Researcher: How does an antibody grip a mostly helical surface where leucines and a methionine lie among charged side chains? The target is a carrier domain-containing protein from a Planctomycetota bacterium.

Target: MSQAIPDVVYAALAAQLGIPAADLVRRQDDGLDRLGLDSHGLMRVLLDVERALGLPSLDLDDAALESPATLVAGVAAVARGP

Starting Fv: VH: QVQLQESGPGLVKPSETLSLTCTVSGGSVTSTRYEWGWIRQPPGKGLEWIGSIFYRRMTNYNPSLKSRVTISVDTSKNQFSLKMNSMTAADTAVYYCAREEYLSYDSDDGTSPFAFTYWGQGTLVTVSS VL: QSALTQPPSVSGAPGQRVAISCTGSSANIGSGSGVHWYQQLPRTAPKLLIYGGDKRPSGVPDRFSGSQSGTSASLVITGLQPEDEADYFCQSTFDPNTGGVFGTGTKVTVL

Backbone model:
Amino acid sequence: MSQAIPDVVYAALAAQLGIPAADLVRRQDDGLDRLGLDSHGLMRVLLDVERALGLPSLDLDDAALESPATLVAGVAAVARGP
Amino acid sequence: QVQLQESGPGLVKPSETLSLTCTVSGGSVTSTRYEWGWIRQPPGKGLEWIGSIFYRRMTNYNPSLKSRVTISVDTSKNQFSLKMNSMTAADTAVYYCAREEYLSYDSDDGTSPFAFTYWGQGTLVTVSS
Amino acid sequence: QSALTQPPSVSGAPGQRVAISCTGSSANIGSGSGVHWYQQLPRTAPKLLIYGGDKRPSGVPDRFSGSQSGTSASLVITGLQPEDEADYFCQSTFDPNTGGVFGTGTKVTVL
């Protein structure tokens, strides 16, 4: 059974940022850098999401990496795949 | 296998700008699995991290250098580059490009080991009038 | 940020044990990040030898071992061999915004 993609992404972000997932949902349009996510944190988030969803390497465009909301949308697009 | 190769001038005059390029083969400079860094080593001395770039957009710089350093990516050539303004004799060093990766993800004991696992051969840059 | 302090040199005869210290502060090693060690043979690029305090990458002999405690780390080479003659650098990787802090380097001489 697959986990809901938003839940997976927000859990991974919350773990790296130390911000509760509910707060991140309210701030879903804030920039990831403004939320305090650095490159190492983002690399860990992407690896956590890949593992949780059973995906190979995520190939996201720059627009997907802007905010929590765009990251959810980008992961959802890749997960739909062929 | 991934290979990194530095290119650029070996001699720079004081106050001029250094431009170096690292060509990546056997891998993609836009991978979300790796960060790409520049490290330098003055002759007979230790290593100094200059800065890194992740996914062509997230840059981090050594605070002591950040006012004069820019790192960028050229995805069409699979390269990343260093620009360093206002060079002085103190900037004479071997300059390395290197790939950083997250080691031991599945067995991470909280140490968060991001390490430079592949290095270019280095290029000597001398700053002299 | 100051460099991590290492002895400038250590030496040993073949087969002996040498230890290299790496001393930092609460701001770097003491922040809990693992310490990495790099071996640099003459006129070559550094090579990762130990990561995360005590872990060996594939292909590194088990006569190389690392440890860390508090604000210090140590690299130990047992069964010293002539090919171990090189410079050794420690690194504490902490917040990417402040960058990795490298040690001052230690030359190992095999007598």

Modeller: It has to cover nonpolar surface without stranding polar groups. All structures and outcomes here are predictions, with no measured affinities behind them. HC and LC mark the antibody's heavy and light chains, each numbered sequentially; unprefixed residues are the target's. Each mutant builds on the reference, the best design so far.

Researcher: What happens with HC E35→L, HC D109→G and LC G99→P?

Modeller: HC E35 hydrogen-bonds to S39 and H40; the other two lack steady contacts. Predicted affinity increases, and this becomes the reference. HC L35 nestles against S39, H40 and M43, LC P99 meets H40, and HC G109 grazes R44. Nonpolar cover around H40 may help, though no substitution can be credited alone.

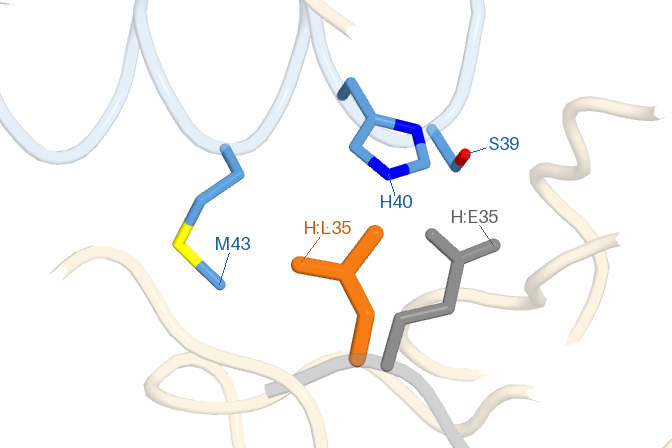
HC E35→L beside S39, H40 and M43, with the old side chain gray, the new orange and target residues blue. Each close-up shows one of several predicted models, with close polar atoms joined by dashes; some don't hold up in repeat predictions, and the text doesn't count them.

Researcher: And HC Y102→L?

Modeller: The tyrosine only brushes R44 and L47. The modelled interaction hardly changes, so the reference stays. Leucine sits more snugly against both, apparently adding little.

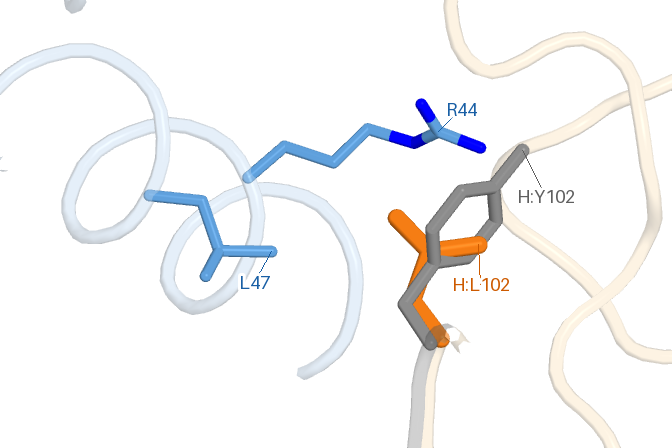
HC Y102→L near R44 and L47.

Researcher: What about HC F54→W, HC F114→A and LC N97→G?

Modeller: HC F54 contacts S39, L42, M43 and L46; HC F114 covers H40, M43 and R44; LC N97 hydrogen-bonds to Q16 and R44. The modelled interaction gets weaker. Tryptophan keeps only L42 and adds L65, while alanine and glycine merely skim the target. Uncovering M43 and losing those hydrogen bonds could both contribute.

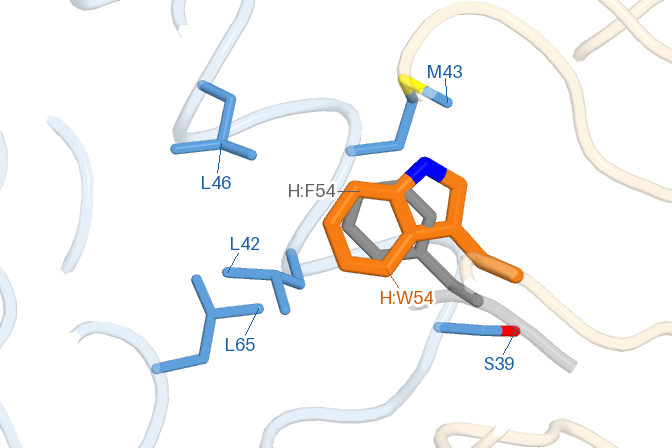
HC F54→W with S39, L42, M43, L46 and L65.

Researcher: How do HC L35→Y, HC Y55→L and HC F114→Y fare?

Modeller: HC L35 and HC F114 share H40 and M43, while HC Y55 touches L65 and hydrogen-bonds to the L60 and D62 backbones. Predicted affinity decreases sharply. Both new tyrosines form hydrogen bonds around H40, but HC L55 retains only L65, and the antibody shifts, breaking the backbone bond between HC T59 and S39. Crowding at HC 35 or lost backbone anchoring may be responsible.

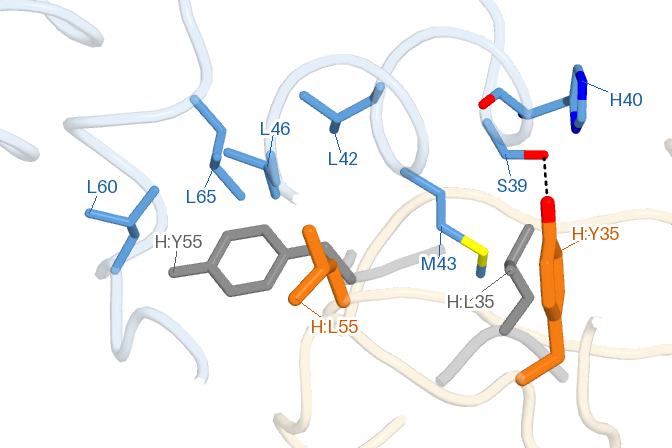
HC L35→Y and HC Y55→L with S39, H40, M43, L60 and L65.

Researcher: What of HC S31→T, HC R33→K and HC M58→F?

Modeller: HC S31 has no stable contact, HC R33 grazes M43, P56 and S57, and HC M58 lies against L37, D38, S39 and L42. The modelled interaction gets stronger, and all three carry forward. HC F58 reaches L32 and D33 while keeping S39 and L42; the other two remain marginal. The ring's fit is a plausible cause, though not isolated.

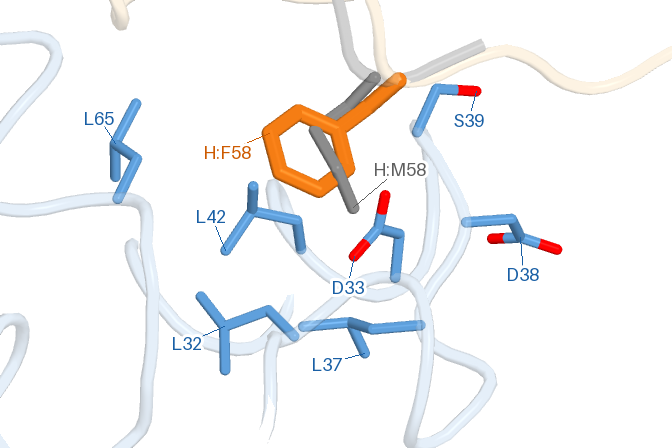
HC M58→F among L32, D33, L37, D38, S39 and L42.

Researcher: And HC T59→L?

Modeller: The threonine's backbone hydrogen-bonds to that of S39. Predicted affinity holds level, leaving the reference in place. The bond persists, presumably because it needs no particular side chain.

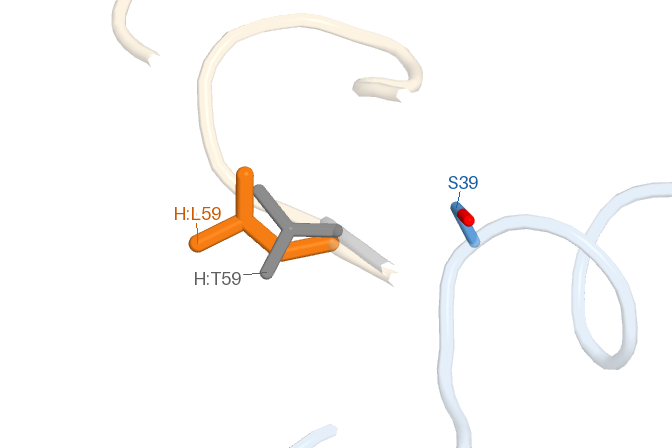
HC T59→L beside S39.

Researcher: What follows from HC R56→G, HC Y102→L and HC D106→P?

Modeller: HC R56 and HC D106 form salt bridges with D62 and R51 respectively, and HC Y102 rests on L47. There is little change in predicted affinity, so none is kept. Both bridges vanish, leucine contacts R44 and L47, and backbone bonds to R44 rearrange. The bridges may be worth little, or the new contacts may compensate.

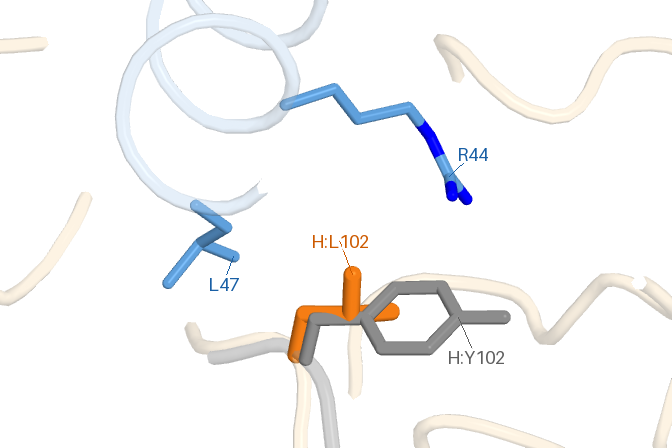
HC Y102→L, one of the combined substitutions, with R44 and L47.

Researcher: And HC Y102→L alone on this reference?

Modeller: Here the tyrosine leans on L47. The modelled interaction stays much the same. Leucine adds R44 without evident benefit, making it unlikely compensation for those bridges.

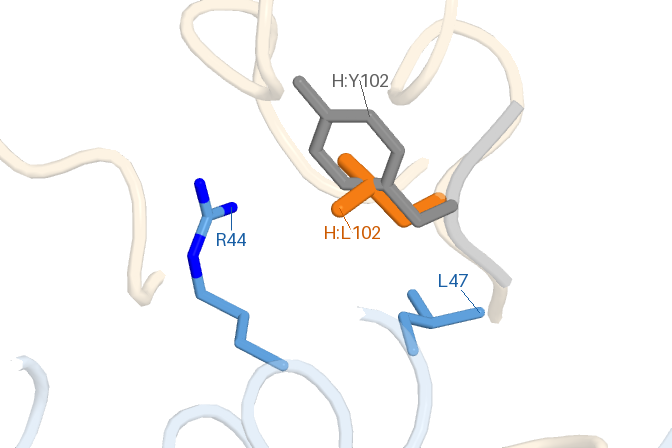
HC Y102→L alone, with R44 and L47.

Researcher: What about HC F54→Y, HC Y105→F and HC F114→Q?

Modeller: HC F54 spans S39, L42, M43 and L46; HC Y105 touches L47 and hydrogen-bonds to D48; HC F114 covers H40, M43 and R44. The modelled interaction gets much weaker. HC Y54 keeps the same neighbours, HC F105 moves to R51, and HC Q114 retains only H40. Lost cover over M43, or a hydroxyl in a nonpolar patch, might explain it.

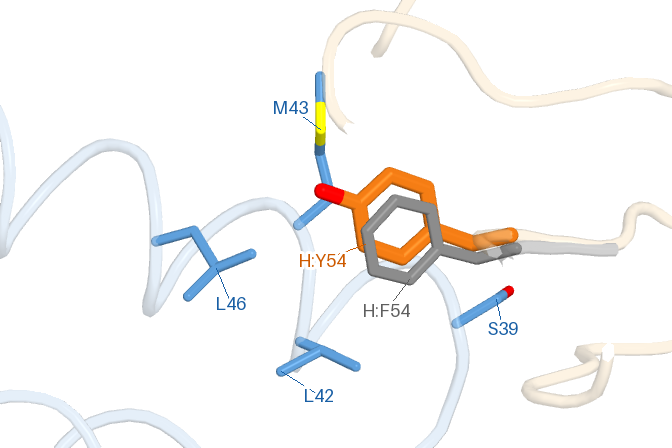
HC F54→Y against S39, L42, M43 and L46.

Researcher: How about HC Y105→P, HC D106→S and LC D54→N?

Modeller: HC Y105 engages L47 and D48, HC D106 pairs with R51, and LC D54 has no lasting contact. Predicted affinity is essentially unchanged, and the reference stands. None of the replacements holds the target, suggesting this stretch of the HC loop contributes little.

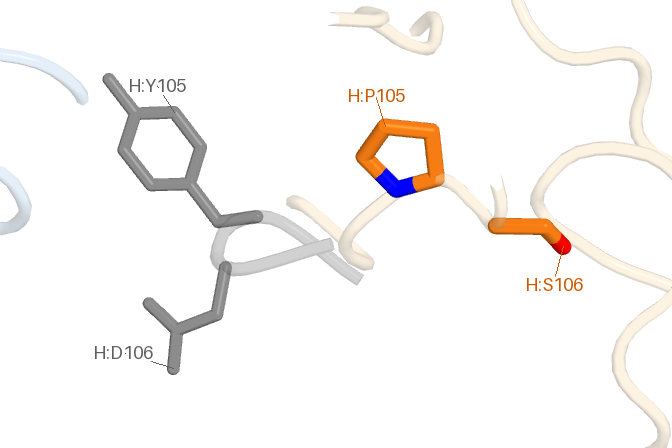
HC Y105→P and HC D106→S, with the old binder overlaid on the new pose and no target residue close enough to draw.

Researcher: And HC F114→Y by itself?

Modeller: The phenylalanine lies over H40, M43 and R44. The modelled interaction is about as strong, so phenylalanine stays. Tyrosine preserves the H40 and M43 contacts and hydrogen-bonds to the H40 backbone. Either ring seems acceptable, so the earlier loss involving this substitution probably depends on its companions.

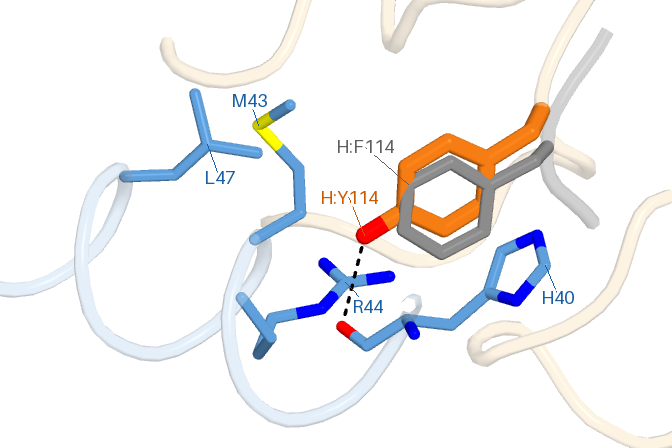
HC F114→Y with H40, M43, R44 and L47.

Researcher: What does HC Y102→H do?

Modeller: The tyrosine contacts L47. Predicted affinity scarcely moves, and the reference remains. Histidine only grazes L47, again suggesting a tolerant position.

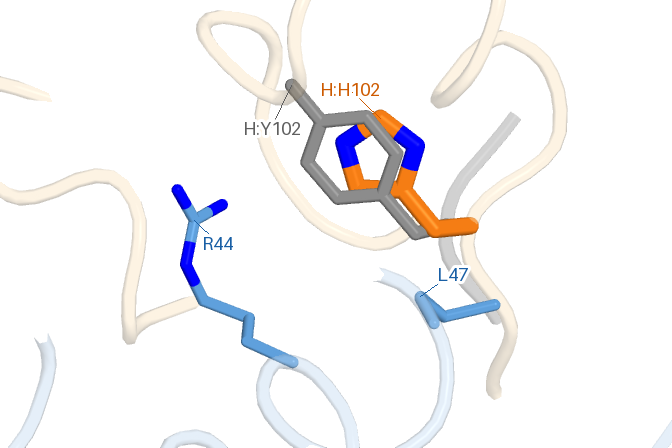
HC Y102→H near R44 and L47.

Researcher: And HC F54→L?

Modeller: The ring sits against S39, L42, M43 and L46. Predicted affinity increases, making this the reference. Leucine keeps all but L46, which HC T32 takes up, and HC T31 and the HC T32 backbone gain hydrogen bonds to D59. A smaller nonpolar side chain may let that neighbouring loop settle closer.

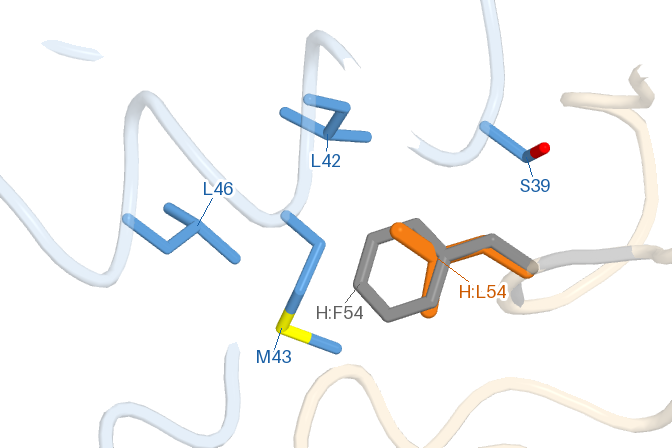
HC F54→L against S39, L42, M43 and L46.

Researcher: What about HC Y105→R?

Modeller: The tyrosine touches L47, D48 and R51, hydrogen-bonding to D48. No clear change in the modelled interaction follows, so arginine is not kept. It finds no steady partner, which again suggests these contacts are dispensable.

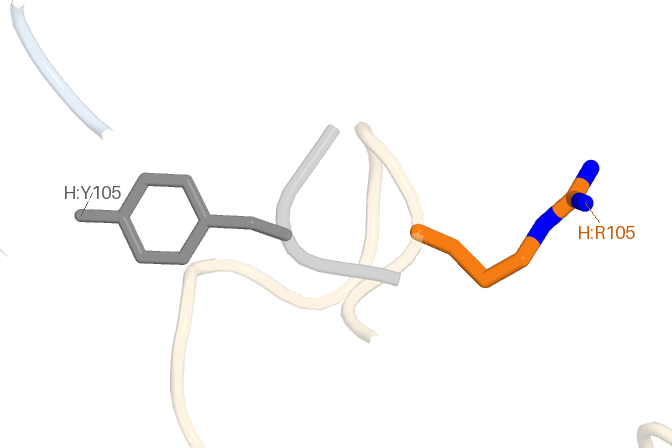
HC Y105→R, with the old binder overlaid on the new pose and no target residue close enough to draw.

Researcher: And HC R56→K, HC F58→K and LC P96→H?

Modeller: HC R56 pairs with D62; HC F58 contacts L32, D33, S39, L42 and L65; the LC P96 backbone hydrogen-bonds to R44. Predicted affinity decreases steeply. HC K56 touches D62 without a salt bridge, HC K58 gains a bridge to D33 but loses L32 and L65, and LC H96 keeps the backbone bond. Since an earlier mutant tolerates glycine at HC 56, putting a charge among the leucines at HC 58 is the likeliest cause, though not isolated.

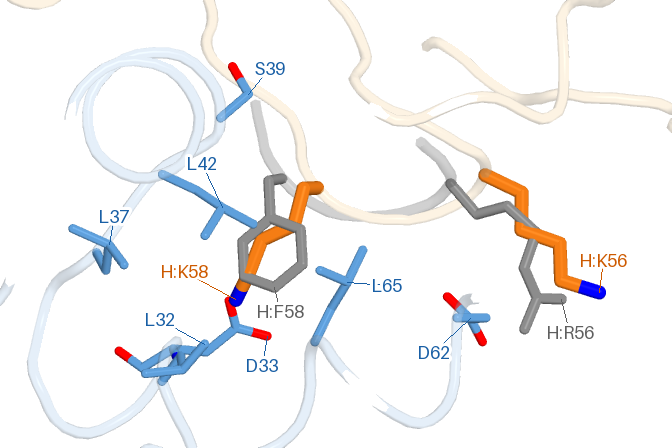
HC F58→K and HC R56→K with L32, D33, L42, D62 and L65.

Researcher: Which design is best overall?

Modeller: The one carrying HC S31→T, HC R33→K, HC E35→L, HC F54→L, HC M58→F, HC D109→G and LC G99→P. Its modelled interaction is far stronger than the starting design's, and its interface is confidently predicted.

Final Fv: VH: QVQLQESGPGLVKPSETLSLTCTVSGGSVTTTKYLWGWIRQPPGKGLEWIGSILYRRFTNYNPSLKSRVTISVDTSKNQFSLKMNSMTAADTAVYYCAREEYLSYDSDGGTSPFAFTYWGQGTLVTVSS VL: QSALTQPPSVSGAPGQRVAISCTGSSANIGSGSGVHWYQQLPRTAPKLLIYGGDKRPSGVPDRFSGSQSGTSASLVITGLQPEDEADYFCQSTFDPNTPGVFGTGTKVTVL

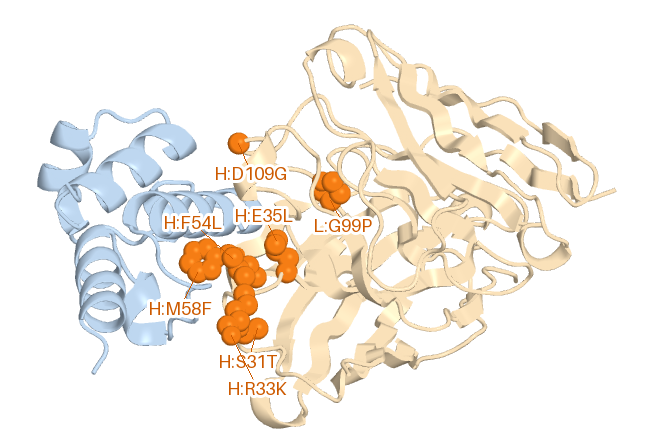
The final complex, target pale blue and binder pale orange, with side chains that differ from the start as orange spheres.

Researcher: So what does this target want from a binder?

Modeller: The predictions favor nonpolar cover around S39, H40, L42 and M43, extending to L32 and L65. That means leucine at HC 35 and HC 54, phenylalanine at HC 58, phenylalanine or tyrosine at HC 114, and perhaps proline at LC 99; only the gain at HC 54 is isolated. They also favor keeping the hydrogen bonds to the target's backbone from HC Y55 and HC 59, whereas HC 102, HC 105 and HC 106 tolerate change. Judging from combined substitutions, they disfavor larger rings at HC 35 or HC 54, a charge at HC 58, and losing the ring at HC 55 or HC 114.